# Shaping a minibinder against a putative bacterial zinc-binding protein

The target is a putative zinc-binding protein from bacteria, and the chain used here may be just one domain of it.

Target sequence: MNVHSKSLPLIYSCSGCSSAAQMANYIAIQLDRRGDAEMSCIAGVGGNVKSLVRIAISGRPIIAIDGCSLQCVRSCLAKHYVTPTKHILGFVE

The site is a largely hydrophobic surface where a helix lies beside the chain's last strand. The starting design, an 87-residue minibinder, pairs its first strand with that strand and lays its second and third helices alongside.

Starting design: GSTRTLTKIVEAGGRRETYTFVFDENNRILRVRREDGSPVELSPSERRILNGEASEEDIRALIYLAVNRDDPLAISILFASGFRLFN

Predicted structure:
Amino acid sequence: MNVHSKSLPLIYSCSGCSSAAQMANYIAIQLDRRGDAEMSCIAGVGGNVKSLVRIAISGRPIIAIDGCSLQCVRSCLAKHYVTPTKHILGFVE
Amino acid sequence: GSTRTLTKIVEAGGRRETYTFVFDENNRILRVRREDGSPVELSPSERRILNGEASEEDIRALIYLAVNRDDPLAISILFASGFRLFN
Repeated sequence: MNVHSKSLPLIYSCSGCSSAAQMANYIAIQLDRRGDAEMSCIAGVGGNVKSLVRIAISGRPIIAIDGCSLQCVRSCLAKHYVTPTKHILGFVE
Repeated sequence: GSTRTLTKIVEAGGRRETYTFVFDENNRILRVRREDGSPVELSPSERRILNGEASEEDIRALIYLAVNRDDPLAISILFASGFRLFN
């Protein structure tokens, strides 16, 4: 399919109040605002919201950003057998 | 005042790296070290980011390195700087 902007990678960030989680969210928002990725809702994927799961399983490239060793974004996607194309993880030891 | 140490573990592009950030009592960056103890040479832009003095261009360039180039140092600096960007 010759679709240009519609094939942007999806981006998901973890949520939470830690500075690392806030940084993960900030990166995702910045990429979405610049047109480099399309941010989607990880809470919807984790909560099995049909339309958001359908987007997550669409086969589009996925950038997943986790700010905690629990890797909640990766875990939500894995629940639906989705492996992110790129996984960025940063946390305090 | 004494120094404060922050150790960040980052992973991207199949690479896992550990960086130790040492800040003074005023939360200004003193040095960054790799896991083997070797020093990281920080650019002026990277120092500004760690010190809360970053421009939008500084942040944009670092995000590019972190996301587009899988640069583990860039990732670690971004995550180490979160407390300054969101307070």

All structures are computed, and each outcome reflects how a predicted interface scores, so nothing here is measured. Every step makes substitutions in the binder that scores best so far, the working design.

## Step 1

With aspartate in place of Ile9, leucine in place of Val10 and leucine in place of Ile75, the binder scores level with the working design. Ile9, on the first strand, pairs its backbone with target Phe91 and packs against Phe91 and Glu93, whereas Asp9 and Leu10 only graze target His87. Leu75, in the third helix, still rests on target Ile88. Binder Phe79 gains contact with target Ile27, which may offset the lost pairing.

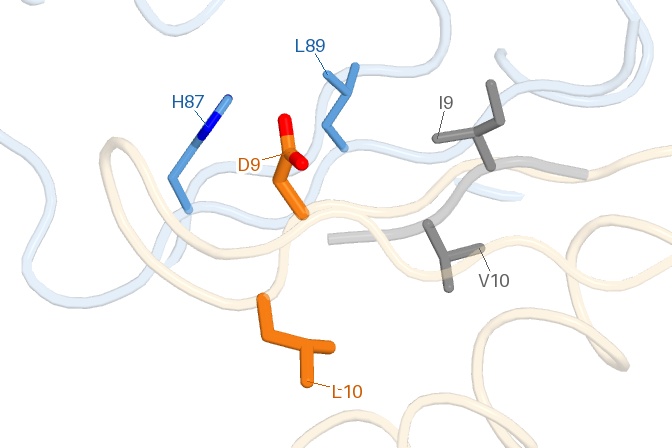
Aspartate in place of Ile9 and leucine in place of Val10 near target His87 and Leu89, with the old binder laid onto the new pose, old side chains gray, new ones orange and target residues blue. Here and below, any dashes link polar atoms that lie close in one sampled model; the text goes by what most predictions agree on, which may be fewer bonds.

## Step 2

Tyrosine in place of Leu78 and methionine in place of Phe86 score far below the working design. Leu78, in the third helix, packs against target Met23 and Ile27, while Phe86, in the tail, covers target Gln22, Met23 and Tyr26. The variant has no reliable pose, so we cannot tell which of these two hydrophobic supports matters more.

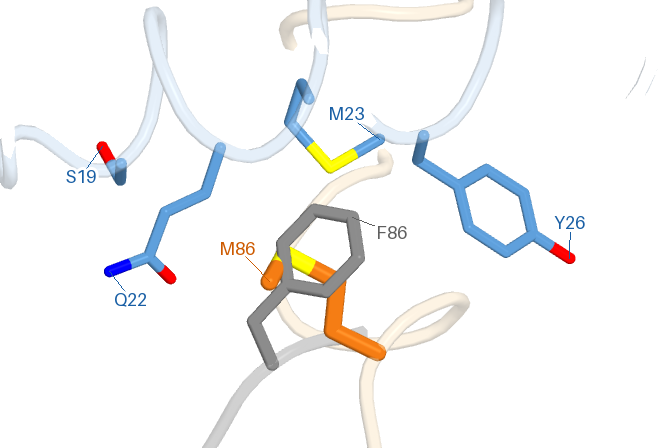
Methionine in place of Phe86, with target Ser19, Gln22, Met23 and Tyr26.

## Step 3

Asparagine in place of Glu11 leaves the score essentially unchanged. Both residues pack against target Leu89 and form a backbone hydrogen bond with it. In this pose, the position appears to need neither the charge nor the length of glutamate.

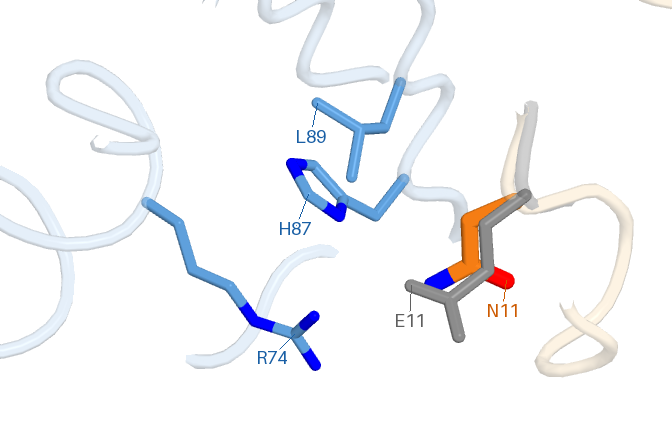
Asparagine in place of Glu11, with target Arg74, His87 and Leu89.

## Step 4

Valine in place of Ile63 scores below the working design. From the binder's second helix, isoleucine reaches target Ile27, Gln30 and Leu31, but valine reaches only Leu31. Removing one methylene group probably leaves a gap against the target helix.

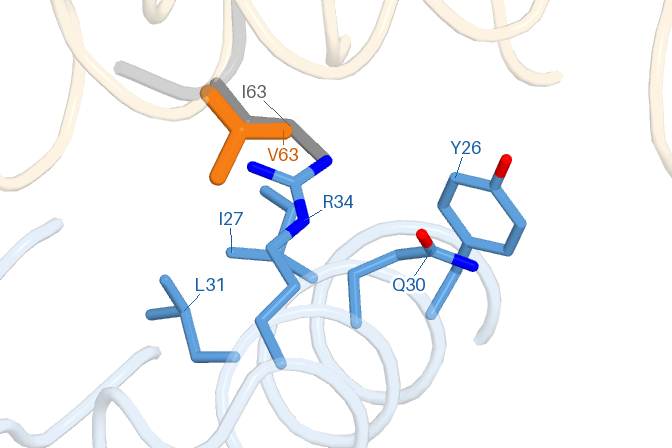
Valine in place of binder Ile63, with target Tyr26, Ile27, Gln30, Leu31 and Arg34.

## Step 5

With lysine in place of Arg60, the score holds steady. This second-helix arginine packs against target Arg34, bringing two positive charges close together. Lysine keeps the packing without that close approach, but it is still positive, which may be why little changes.

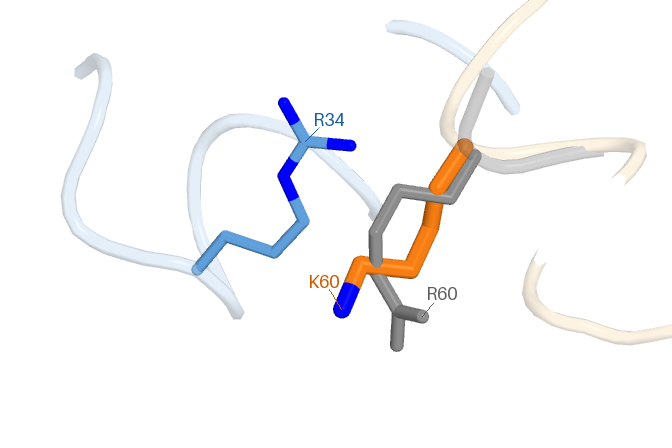
Lysine in place of Arg60, beside target Arg34.

## Step 6

A variant with histidine in place of Asn68, leucine in place of Ile75 and proline in place of Leu85 scores below the working design. His68, in the second helix, brushes target Leu31 and Asp36, and Leu75 keeps target Ile88. Position 85 trades a light touch on target Met23 for packing on Tyr26. These contacts do not explain the drop, though proline could disturb the end of the third helix.

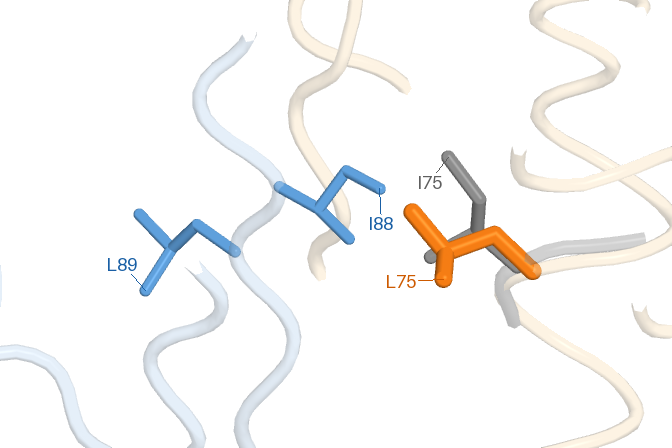
Leucine in place of Ile75, with target Ile88 and Leu89.

## Step 7

Arginine in place of Ile9, threonine in place of Glu11 and valine in place of Leu78 together score far below the working design. The strand pairing slips by two residues: position 9 moves from target Phe91 to Glu93, adding a salt bridge, position 11 moves from Leu89 to Phe91, and binder Gly13 takes over Leu89. Binder Leu6 and Lys8 leave target Val92, and binder Asp70 loses its salt bridge to target Lys86. Val78 still meets target Met23 and Ile27, so the slip may be the cost, although a smaller side chain there could contribute.

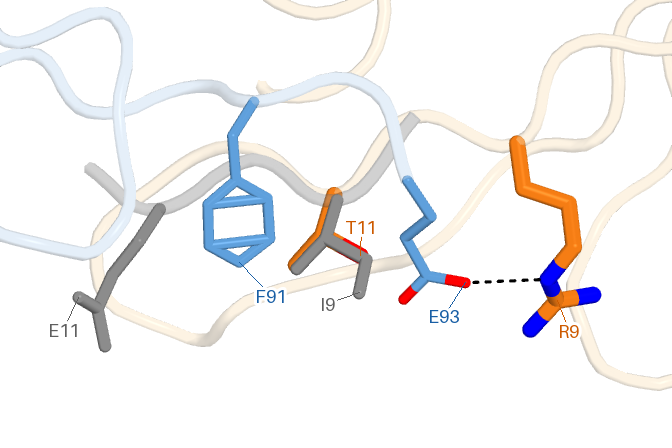
Arginine in place of Ile9 and threonine in place of Glu11 near target Phe91 and Glu93, with the old binder laid onto the new pose.

## Step 8

The binder scores below the working design with tyrosine in place of Ile59, glutamine in place of Asp70 and histidine in place of Phe79. Tyr59, in the second helix, keeps target Tyr26, while Gln70, in the following loop, touches target Lys86 without a salt bridge. Phe79 reaches from the third helix to target Ala20, Met23, Ala24 and Gly90, and histidine loses both alanines. A smaller, polar ring plausibly suits this greasy pocket less well, but its effect is not isolated.

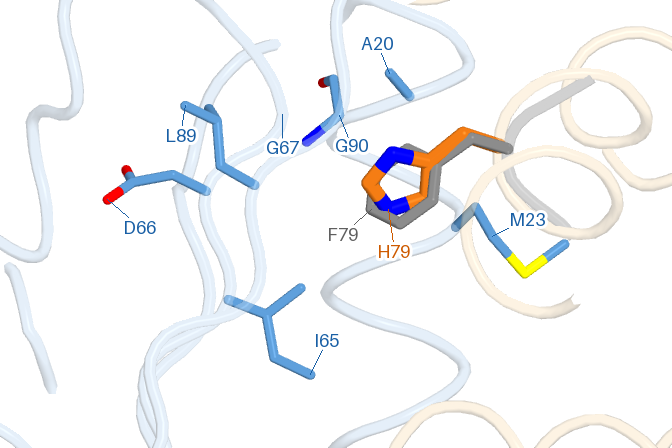
Histidine in place of Phe79, with target residues including Ala20, Met23 and Gly90.

## Step 9

Tyrosine in place of Leu85 scores above the working design and is carried forward. Leucine, at the end of the third helix, only skims target Met23, and tyrosine makes no consistent contact at all. The contacts therefore leave the gain unexplained.

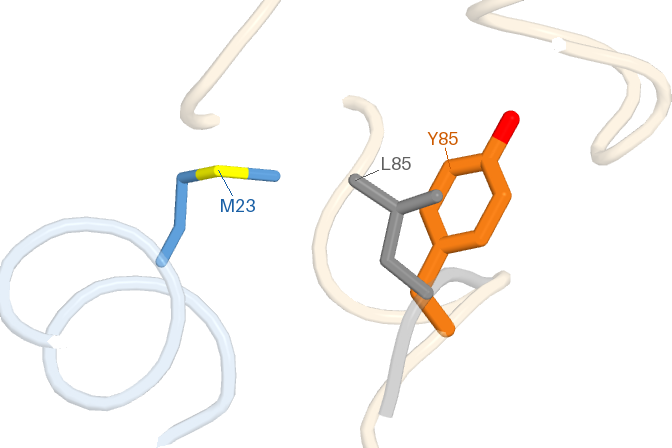
Tyrosine in place of Leu85, with target Met23.

## Step 10

Methionine in place of Ile9, tryptophan in place of Ala66 and tyrosine in place of Phe79 score below the new working design. Met9 stays paired with target Phe91 but drops Glu93. Trp66, in the second helix, packs against target Ile27 and Ile88, where alanine hardly reaches. Tyr79 keeps target Ala24 and Gly90, adds Ile88 and hydrogen-bonds to the backbone of target Asp66. Despite these additions the score falls, perhaps because two enlarged side chains crowd the core.

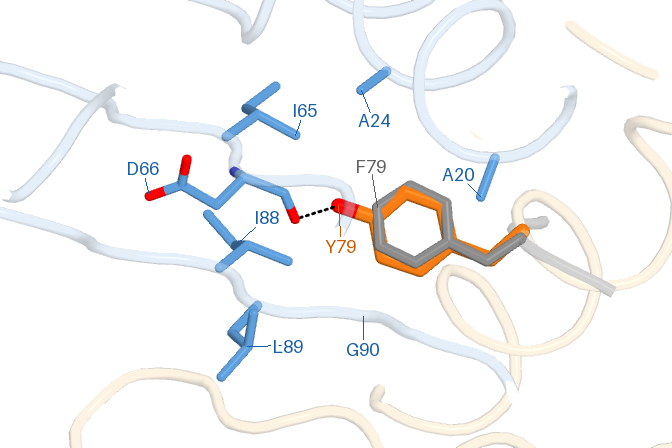
Tyrosine in place of Phe79, with target residues including Ala24, Asp66, Ile88 and Gly90.

## Step 11

With tyrosine in place of both Leu78 and Phe79, the design scores far below the working design. Tyr78 keeps target Met23 and Ile27 and hydrogen-bonds to the Met23 backbone, while Tyr79 again bonds to target Asp66. Binder Ile59 loses target Tyr26. The new bonds may not repay the cost of burying hydroxyl groups, and both variants carrying Tyr78 fall steeply.

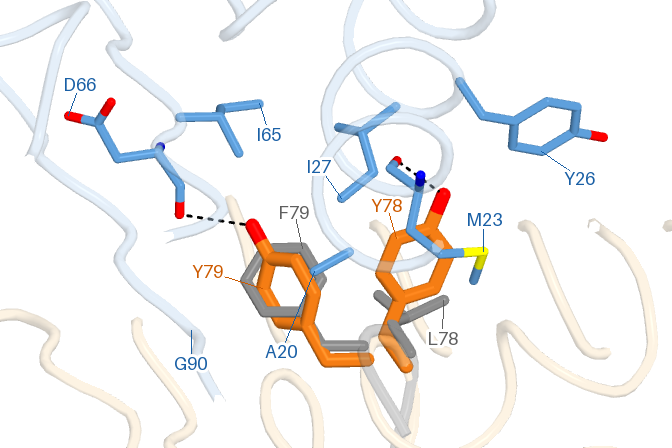
Tyrosine in place of Leu78 and Phe79, with target residues including Met23, Ile27 and Asp66.

## Step 12

Tyrosine in place of Arg16, leucine in place of Ile63 and serine in place of Phe79 score far below the working design. No dependable pose emerges. Arg16, on the second strand, only grazes target Phe91, whereas binder Ile63 packs along the target helix and Phe79 sits over target Ala24 and Gly90. Emptying that pocket with serine is a likely cause, though the other substitutions may share the blame.

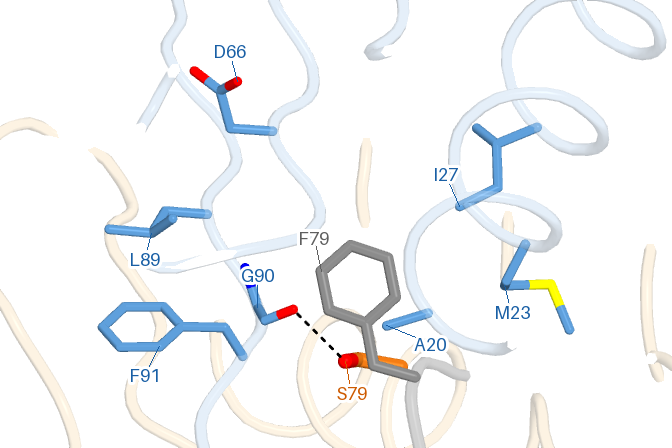
Serine in place of Phe79, with target residues including Ala20, Met23 and Gly90.

## Step 13

Alanine in place of Val10, methionine in place of Glu11 and lysine in place of Ile75 score about even with the working design. Ala10 now packs on target Phe91, and Met11 keeps target Leu89 without the backbone bond. Lys75 still lies on target Ile88, presumably through its aliphatic stem. The salt bridge from binder Asp70 to target Lys86 disappears, suggesting it is dispensable.

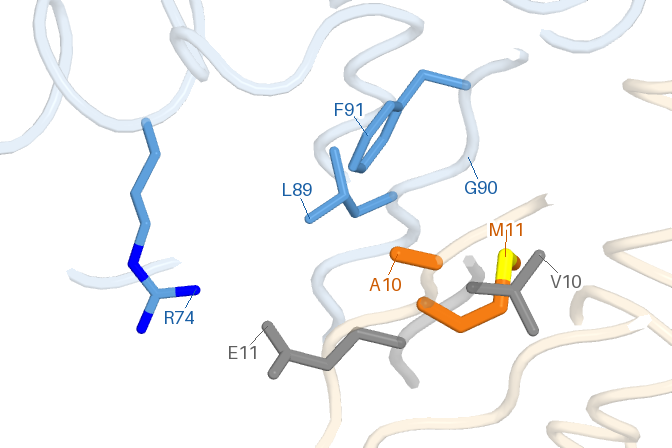
Alanine in place of Val10 and methionine in place of Glu11, with target Arg74, Leu89, Gly90 and Phe91.

## Step 14

Leucine in place of Val67, with tryptophan in place of Phe83, scores below the working design. Leu67, in the second helix, keeps target Leu31, Ile88 and the hydrogen bond with Lys86, but exchanges target Ile63 for Ile27. Trp83, in the third helix, gains a hydrogen bond with target Ser19. Meanwhile binder Ile63 loses target Leu31 and binder Leu78 loses target Ile27, as though the extra bulk displaces its neighbours.

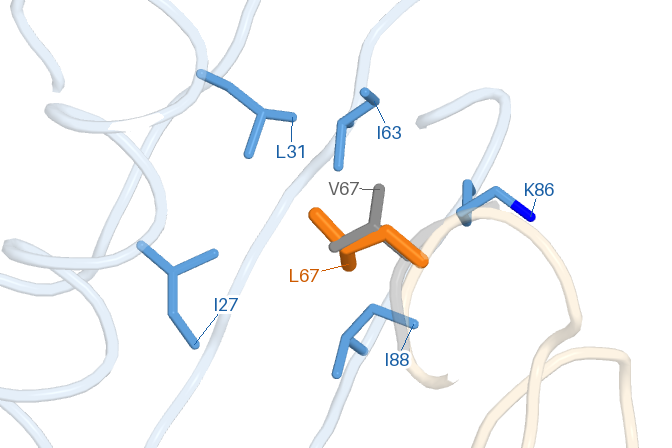
Leucine in place of Val67, with target Ile27, Leu31, Ile63, Lys86 and Ile88.

## Step 15

The score barely moves with arginine in place of Lys8 and leucine in place of Ile75. Arg8, on the first strand, adds target Phe91 to the existing contact with Val92, and Leu75 stays on target Ile88. Both substitutions conserve the chemistry, which fits the neutral result.

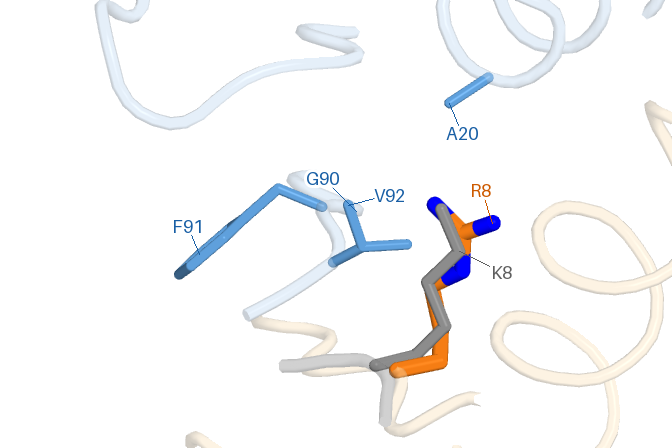
Arginine in place of Lys8, with target Ala20, Gly90, Phe91 and Val92.

## Step 16

Valine in place of Glu11, leucine in place of Asp70 and glutamine in place of Asn87 score above the working design, and all three are kept. Val11 gives up the backbone bond with target Leu89, and the terminal Gln87 just brushes target Gln22 instead of Ser19. Leu70 replaces the salt bridge to target Lys86 with packing on Lys86 and Ile88. That extension of the hydrophobic surface is an attractive explanation, but no variant tests it alone.

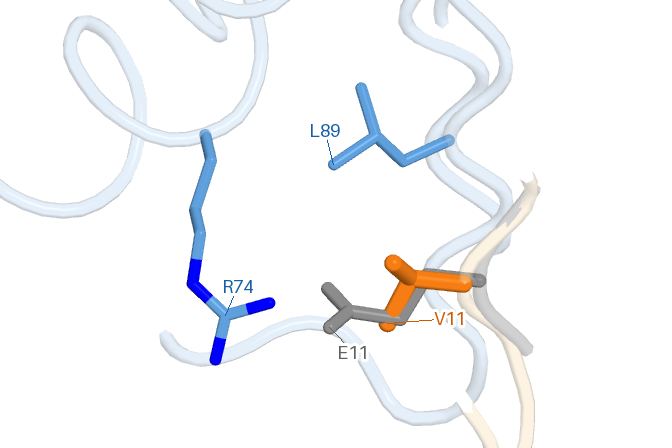
Valine in place of Glu11, with target Arg74 and Leu89.

## Step 17

With tryptophan in place of Asn68 and tyrosine in place of Gly82, the binder scores below the working design. Both positions go from glancing contact to real packing, Trp68 on target Pro9, Ile63 and Lys86, and Tyr82, in the third helix, on target Ser19, Gln22 and Met23. However, binder Val67 loses its hydrogen bond with target Lys86, Phe79 leaves target Gly67 and Phe86 leaves target Gln22. The large rings seem to gain surface at the expense of existing contacts.

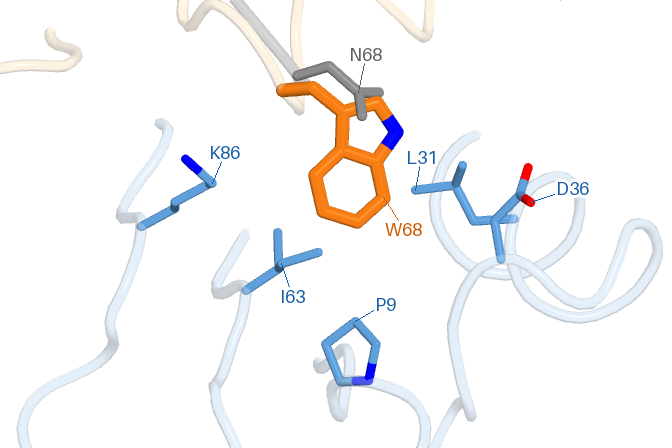
Tryptophan in place of Asn68, with target Pro9, Leu31, Asp36, Ile63 and Lys86.

## Step 18

Threonine in place of Lys8 and glutamate in place of Val11 score above the working design and are carried forward. The pose shifts, with the strand sliding opposite to the slip in step 7. Thr8 lightly touches target Leu89 and Gly90 rather than Phe91 and Val92. Glu11 pairs with the backbone of target His87 and forms a salt bridge to Arg74, while binder Thr5 pairs with target Glu93. Binder Ile59 loses target Tyr26, and binder Ile63 loses Ile27 and Gln30. The starting design also has Glu11 but lacks this bridge, so the gain probably depends on the new register, which strand-favoring threonine may encourage.

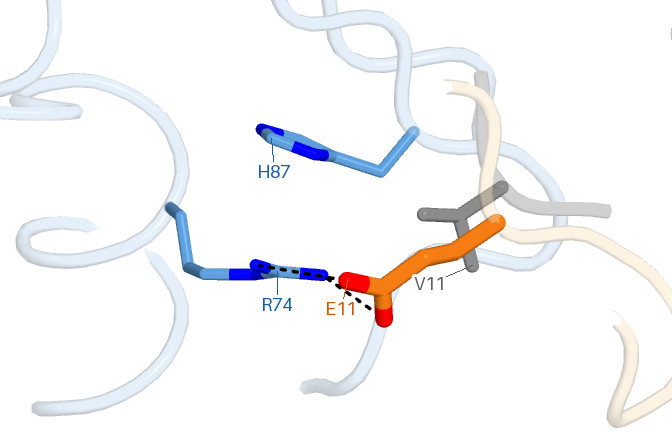
Glutamate in place of Val11 near target Arg74 and His87, with the old binder laid onto the new pose.

## Step 19

Arginine in place of both Ile75 and Tyr85 scores on a par with the working design, which stands. Arg75 keeps target Lys86 but loses Ile88. Tyr85 packs on target Tyr26 in this pose, and arginine does the same while adding a hydrogen bond. Binder Phe86 loses its bond with target Ser19, and gains and losses appear to cancel.

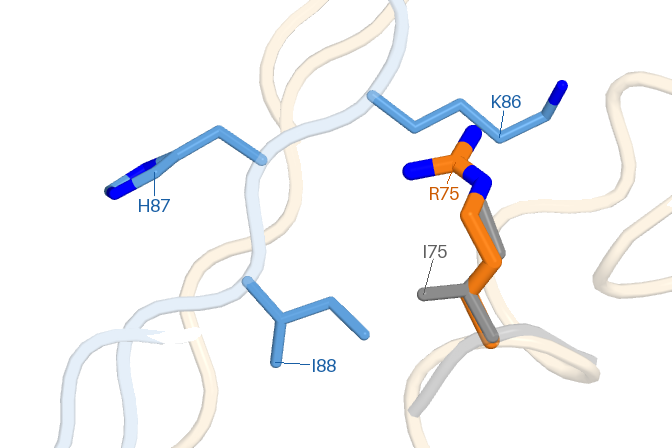
Arginine in place of Ile75, with target Lys86, His87 and Ile88.

## What this target wants

The best design comes from step 18 and scores far above the start, with a confidently predicted interface. It differs by Thr8, Leu70, Tyr85 and Gln87.

Final design: GSTRTLTTIVEAGGRRETYTFVFDENNRILRVRREDGSPVELSPSERRILNGEASEEDIRALIYLAVNRLDPLAISILFASGFRYFQ

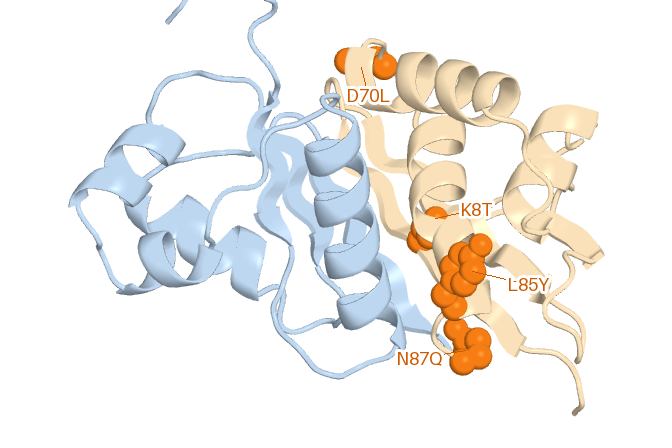
The final complex, target pale blue and binder pale orange, with side chains that differ from the start as orange spheres.

The predictions favor a binder strand paired along the target's last strand, with Thr5, Thr7, Ile9 and Glu11 bonding to the backbones of target Glu93, Phe91, Leu89 and His87. In this register, an acid at position 11 can reach target Arg74.

Beside the strand, they favor a closely fitted hydrophobic core. Binder Phe79 fills the pocket formed by target Ala20, Met23, Ala24, Ile65, Ile88 and Gly90. Binder Leu78, Ile63 and Val67 supply aliphatic packing around target Leu31, and binder Phe86 and Tyr85 put aromatic rings against target Tyr26. Every variant altering position 63, 67, 78 or 79 scores lower, although only valine at 63 is tested alone. Positions 60 and 75 are more forgiving in the variants tried.

The predictions argue against polar side chains at 78 and 79, shortening 63, and crowding the interface with large rings at 66, 68, 82 or 83. Added contacts seem to count for little when they disturb the packing already there.